Scientist: The target is a bacterial DNA-binding regulator of the HxlR family: MGDRWSLLLVAVLGQRPYRYNELHRSIEGISQRMLTRTLRGLEVDGLVRREVFPTVPPSVEYSLTPLGRTLLEPVSALADWAVRHEAEINASRSRYER

The starting nanobody, numbered sequentially along its chain, is: QVQLQESGGGLVQAGGSLRLSCAASGTSSHIIAMGWYRQAPGKERELVAGINILGRKKYADSVKGRFTISRDNAKNTVYLQMNSLKPEDTAVYYCAVPVLGPESPYRYYRYWGQGTQVTVSS

Computed backbone of the complex, before any changes:
Amino acid sequence: MGDRWSLLLVAVLGQRPYRYNELHRSIEGISQRMLTRTLRGLEVDGLVRREVFPTVPPSVEYSLTPLGRTLLEPVSALADWAVRHEAEINASRSRYER
Amino acid sequence: QVQLQESGGGLVQAGGSLRLSCAASGTSSHIIAMGWYRQAPGKERELVAGINILGRKKYADSVKGRFTISRDNAKNTVYLQMNSLKPEDTAVYYCAVPVLGPESPYRYYRYWGQGTQVTVSS
Repeated sequence: MGDRWSLLLVAVLGQRPYRYNELHRSIEGISQRMLTRTLRGLEVDGLVRREVFPTVPPSVEYSLTPLGRTLLEPVSALADWAVRHEAEINASRSRYER
Repeated sequence: QVQLQESGGGLVQAGGSLRLSCAASGTSSHIIAMGWYRQAPGKERELVAGINILGRKKYADSVKGRFTISRDNAKNTVYLQMNSLKPEDTAVYYCAVPVLGPESPYRYYRYWGQGTQVTVSS
């Protein structure tokens, strides 16, 4: 769980279950290859559940496991911190990005 | 990419109620967290109510007990129930959604709706 896509996917999946194409549309800039790789890694780590439903055609949904949901607290804390300090962070970045 | 549409504003007498809605749409949409902001003429935009990733809610002191934020994750919609409205609540109300950028785990970009006017007459 070392990249920004993993954290973003956890945050997105914390809201509700998603189908693959919904996730791809919801995360700007992620390729299908990267989305598939990231979801697989989260599933292997026991953080995301992949479920197949017997619809016609079959549908697949991704959701957080109970373990995956425990990550929402630290992810939310980081997001809250970033929003709270956004102006100061942006001011600092402006001094260096010239 | 994310488009936010506020609705539910209007003219109401003091003591009345309004319910604002903010629906996300476009080529890429989801609501992880959300804030309702307002801006009265000649004043800076201020946070009124927010809901974070965990669903925890916060409110400006001036609206506590009167306003309630809620979220329907299935519809990508956030609501603001405004009760006991006062003339000082008159403002354009905006919803805003922070979206995590690809550069870092803490770089967020805020997307704003066009705003909906709320006018509270005495």

What is the site like?

Colleague: It is mostly helical. The target offers nonpolar L7, L8, A11, V12, L72, L78, A79, A82 and V83, alongside polar Q15 and S76, acidic E73, D80 and E86, and basic R4 and R93. Structures and outcomes alike are computed, not measured, with binding changes reflecting how a prediction model rates each interface.

Scientist: How does the candidate I31R/L54V/R56F/Y111K fare?

Colleague: It ranks worse and has no reliable pose. In the parent, CDR2's L54 lies against target L72, E73 and S76, while R56 forms a salt bridge with E73. Phenylalanine cannot pair charges, which may contribute.

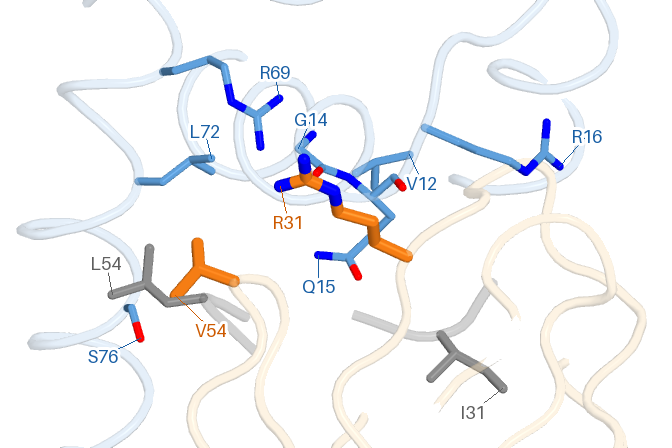
L54V and I31R on the parent's pose near target Q15, L72 and S76, with old side chains gray, new ones orange and the target blue. Here and below, any dashes link polar atoms that lie close in one sampled model; the discussion ignores those that don't recur across predictions.

Scientist: And I32W/L54N/P102E/Y111N?

Colleague: Computed binding goes down, and the pose is uncertain. Bulky tryptophan may crowd target A11 and V12, where CDR1's I32 sits, and asparagine may suit target L72 poorly.

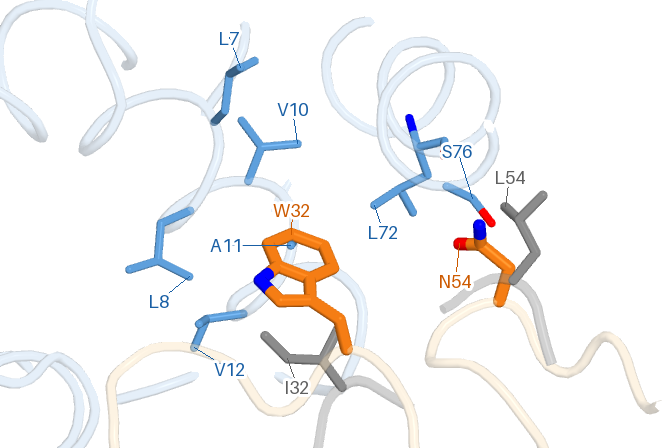
I32W and L54N on the parent's pose, near target A11, V12 and L72.

Scientist: What about I31G/I32V/L100I/R107H?

Colleague: The rank is about the same, so the parent stays. In CDR3, H107 replaces a like-charge encounter with target R93 by a hydrogen bond, and I100 touches target R4 as well as L8. Lost framework hydrogen bonds to target Q15 may offset that.

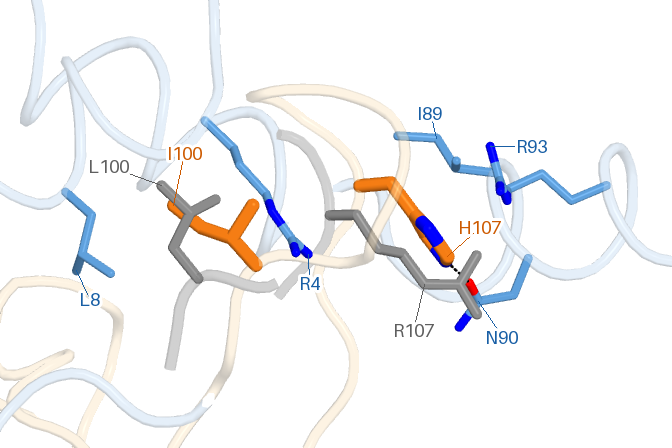
R107H and L100I with target R4, L8, N90 and R93.

Scientist: Y108H alone, in CDR3?

Colleague: Predicted affinity holds steady. Tyrosine covers target A79 and A82; histidine covers A82, V83 and E86, hydrogen-bonding to the glutamate. Binder R71 loses its bond to target Q15, and the change is not kept.

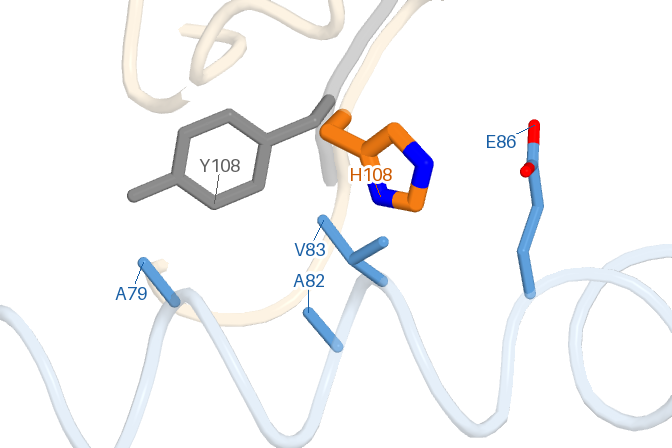
Y108H with target A79, A82, V83 and E86.

Scientist: What does S29Y/I53T/L100P/R107K do?

Colleague: The predicted effect is negative, with no dependable pose. The parent's I53 rests on target S76 and its L100 on target L8. Smaller threonine and rigid proline might weaken that packing.

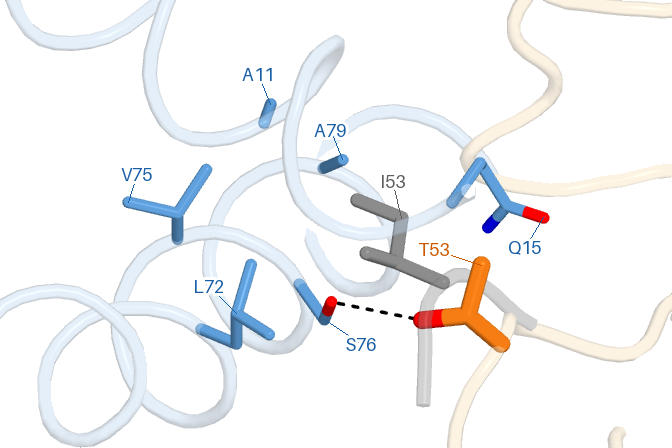
I53T near target Q15, L72 and S76.

Scientist: And T27D/I53V/L54I/Y111S?

Colleague: It is inferior by the score, and its placement is unclear. The parent's T27 and Y111 only graze the target, so reshaping CDR2 against target L72 and S76 is a plausible but unproven cause.

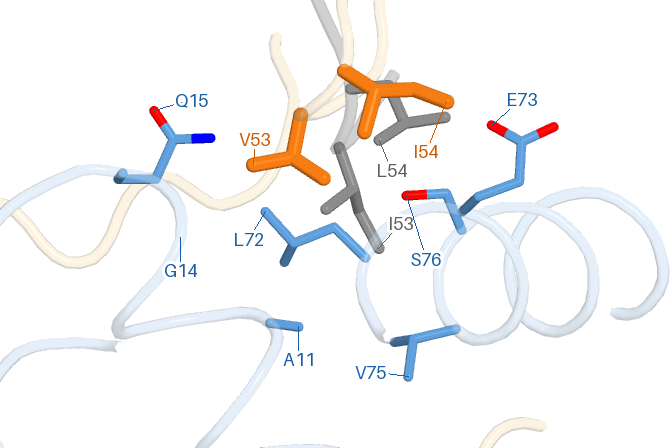
I53V and L54I near target L72, E73 and S76.

Scientist: How about M34S/P98V/Y108F/R110I?

Colleague: Predicted affinity rises sharply, making this the parent. The pose shifts, and V98 meets target A79 where proline met V83. F108 lies on target L78 and A82, its backbone bonding to R93. I110 trades a salt bridge with target E86 for packing on V83 and E86, while position 34 still makes no lasting contact. A closer nonpolar fit to this helix may explain the gain, though no single change can claim it.

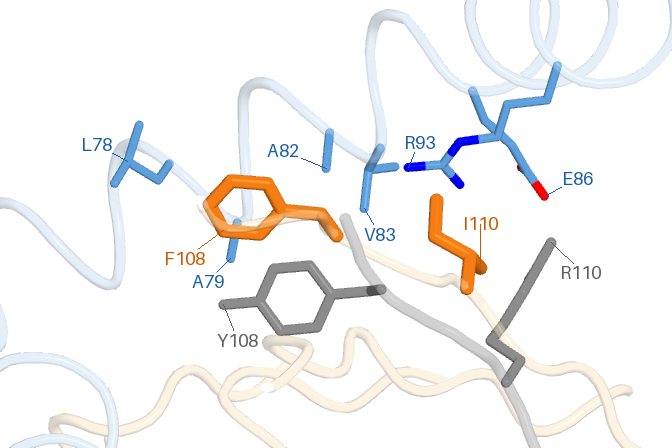
Y108F and R110I with target L78, A82, V83, E86 and R93.

Scientist: What happens with the reversal I110R?

Colleague: Computed binding is essentially unchanged, and the parent keeps I110. Arginine restores the salt bridge to target E86 but gives up packing on V83. Isoleucine therefore seems unnecessary for the previous gain.

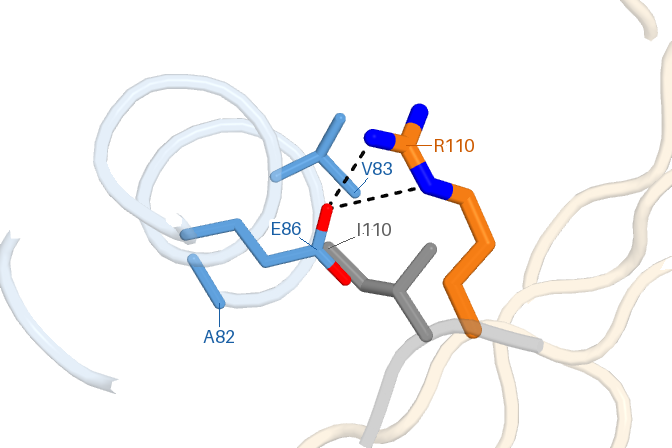
I110R with target A82, V83 and E86.

Scientist: And A33N, in CDR1?

Colleague: It ranks better and is carried forward. Alanine only brushes target A79. Asparagine packs against target S76 and A79 and hydrogen-bonds to D80 and to both the side chain and backbone of S76. An amide can donate and accept hydrogen bonds, which probably suits this polar patch, even as binder S29 loses contacts.

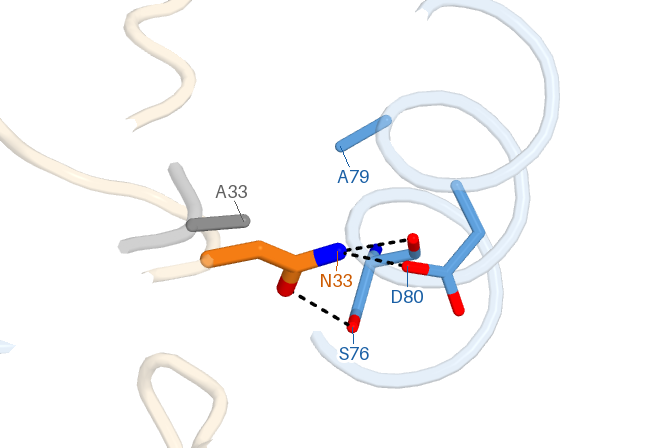
A33N with target S76, A79 and D80.

Scientist: Y109E, in CDR3?

Colleague: The predicted effect is neutral, so the parent stands. Neither side chain touches the target consistently, which likely explains the tolerance.

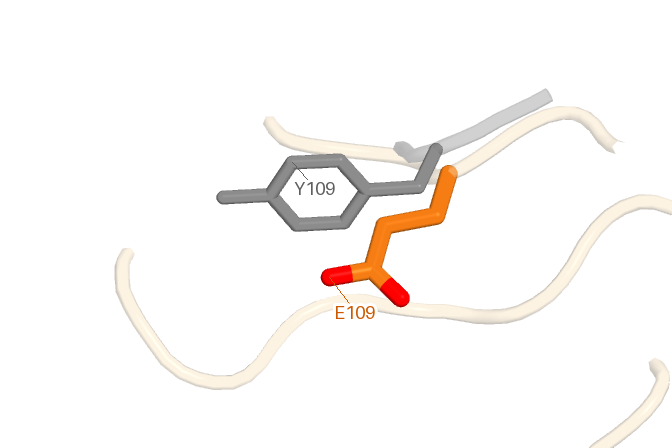
Y109E, with no target residue close enough to draw.

Scientist: What of I53L/L54F/L100Y/I110V?

Colleague: Predicted affinity falls. The pose moves: position 53 leaves target L72, position 54 leaves target E73, and binder I32 comes off target V75 and S76. Y100 adds a bond to target R4's backbone, and V110 keeps isoleucine's partners. The reshaped CDR2 may be displacing the binder.

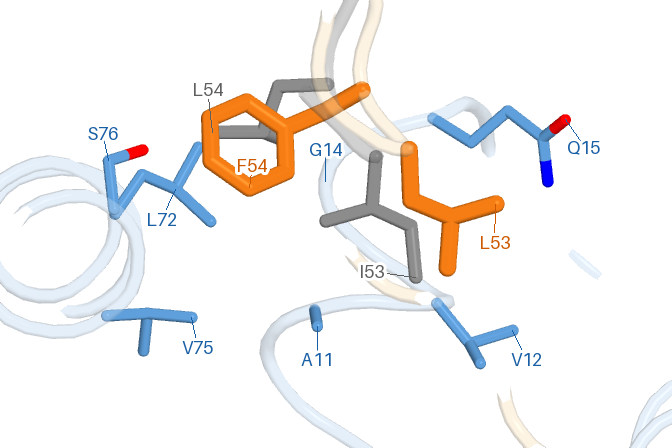
L54F and I53L near target A11, G14 and L72, with the parent laid onto the new pose.

Scientist: And S29V/S104R/Y106F/R107Q?

Colleague: This candidate is superior by the score and becomes the parent. F106 settles on target L7 and L78, where tyrosine had no stable contact; a ring without the hydroxyl may suit those leucines. V29 merely skims target Q15. Q107 removes a positive charge beside target R93, but R104 introduces another, so charge relief is a doubtful explanation.

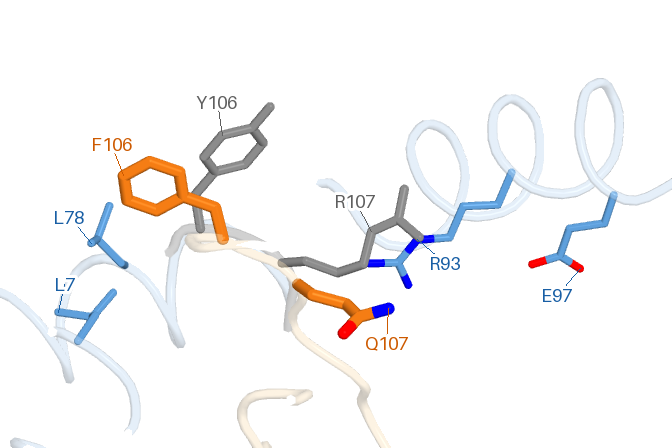
Y106F and R107Q with target L7, L78 and R93.

Scientist: How does I53P/G101S/P102V/F108V do?

Colleague: Computed binding goes down steeply. V108 retains target L78 and A82 but loses A79 and the backbone bond to R93. Position 102 leaves target W5 and E28 for R4 and L8, P53 leaves target A11, and binder N52 loses its bonds to target E73 and S76. Loosening CDR2 and CDR3 together probably costs the most.

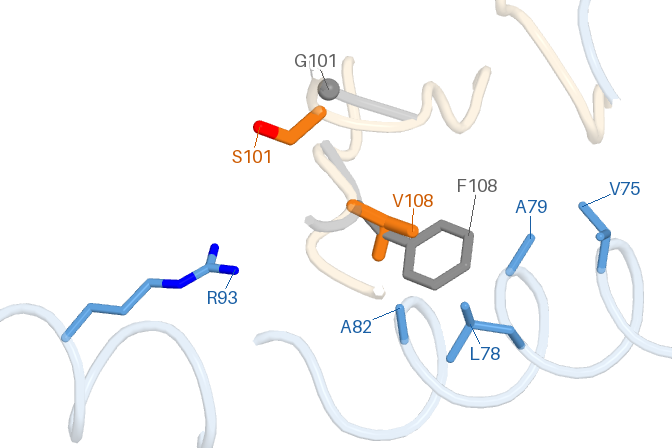
F108V and G101S with target L78, A79, A82 and R93.

Scientist: And L100V/P105I/F108S/Y109R?

Colleague: It ranks worse. Positions 105, 108 and 109 all lose steady contact, and both V100 and F106 let go of target L7. Small, polar serine presumably cannot cover target L78, A79 and A82 as phenylalanine does.

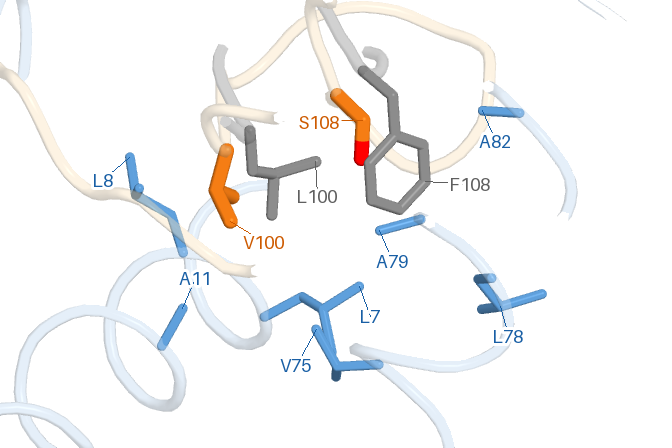
F108S and L100V with target L7, L8, L78 and A82.

Scientist: What about I32V/G101P/R104K/F108W?

Colleague: The predicted effect is strongly negative. V32 keeps target V75 and A79, and K104 no longer approaches target R93. W108 adds target L7 but loses the backbone bond to R93, while binder N52 loses its bond to target E73. The larger ring or a proline replacing flexible glycine might strain CDR3, though the contacts hardly explain so large a drop.

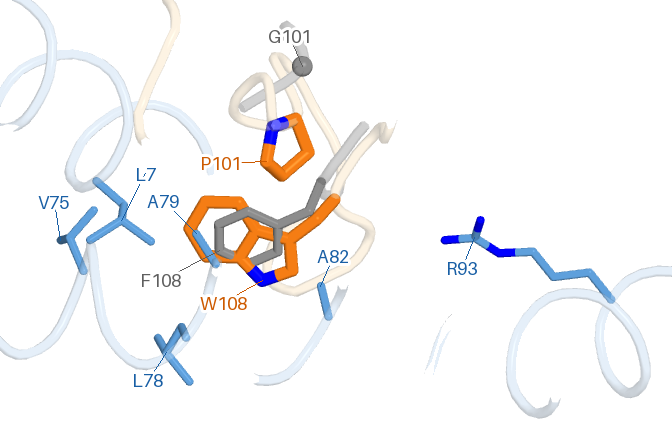
F108W and G101P with target L7, L78, A82 and R93.

Scientist: And E103S, in CDR3?

Colleague: Predicted affinity falls. Position 103 loses its backbone hydrogen bond to target R4, as does F108 to target R93. Since these are backbone bonds, glutamate may help indirectly, by holding the loop's shape or complementing the arginine's charge.

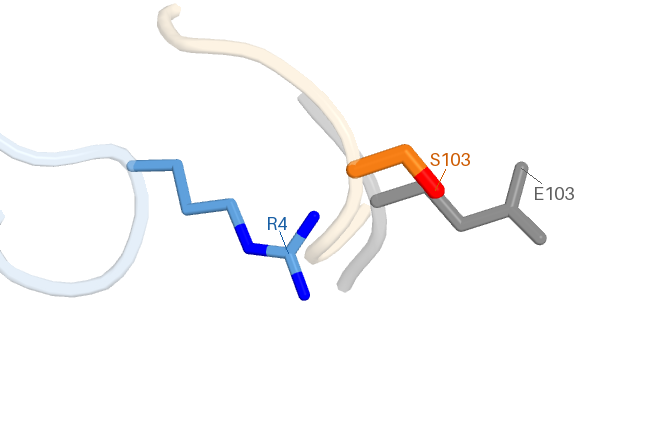
E103S beside target R4.

Scientist: Which design is best overall?

Colleague: The one combining M34S/P98V/Y108F/R110I, A33N and S29V/S104R/Y106F/R107Q. It ranks far better than the start and has a confidently predicted interface.

Its sequence is: QVQLQESGGGLVQAGGSLRLSCAASGTSVHIINSGWYRQAPGKERELVAGINILGRKKYADSVKGRFTISRDNAKNTVYLQMNSLKPEDTAVYYCAVVVLGPERPFQFYIYWGQGTQVTVSS

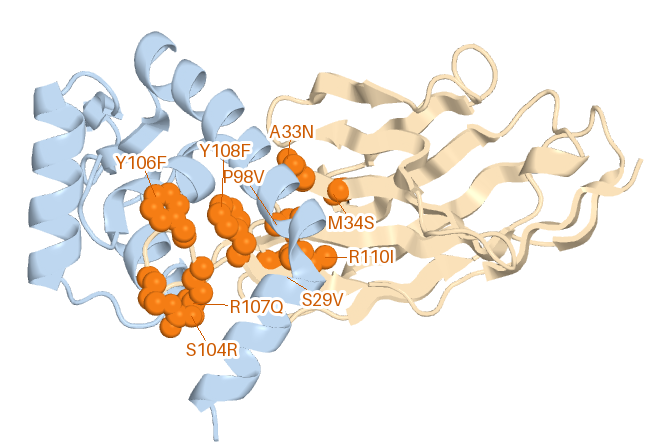
The final complex, with the target pale blue, the binder pale orange and changed side chains as orange spheres.

Scientist: So what does this target want from a binder?

Colleague: The predictions favor nonpolar CDR3 side chains over the target's helices: L100 on L7 and L8, F106 on L7 and L78, V98 on A79, and F108 on L78, A79 and A82. In the other loops, binder I32, I53 and L54 cover target V75, A11 and L72.

They also favor polar partners nearby: binder N33 for target S76 and D80, N52 and R56 for target E73, and K58 for target D80. Glutamate at 103, beside target R4, is preferred to serine. Position 109 tolerates glutamate, and 110 takes isoleucine or arginine.

The predictions argue against replacing binder I53 or L54, or putting valine, serine or tryptophan at 108. Those substitutions all come with other changes, so the individual blame is uncertain.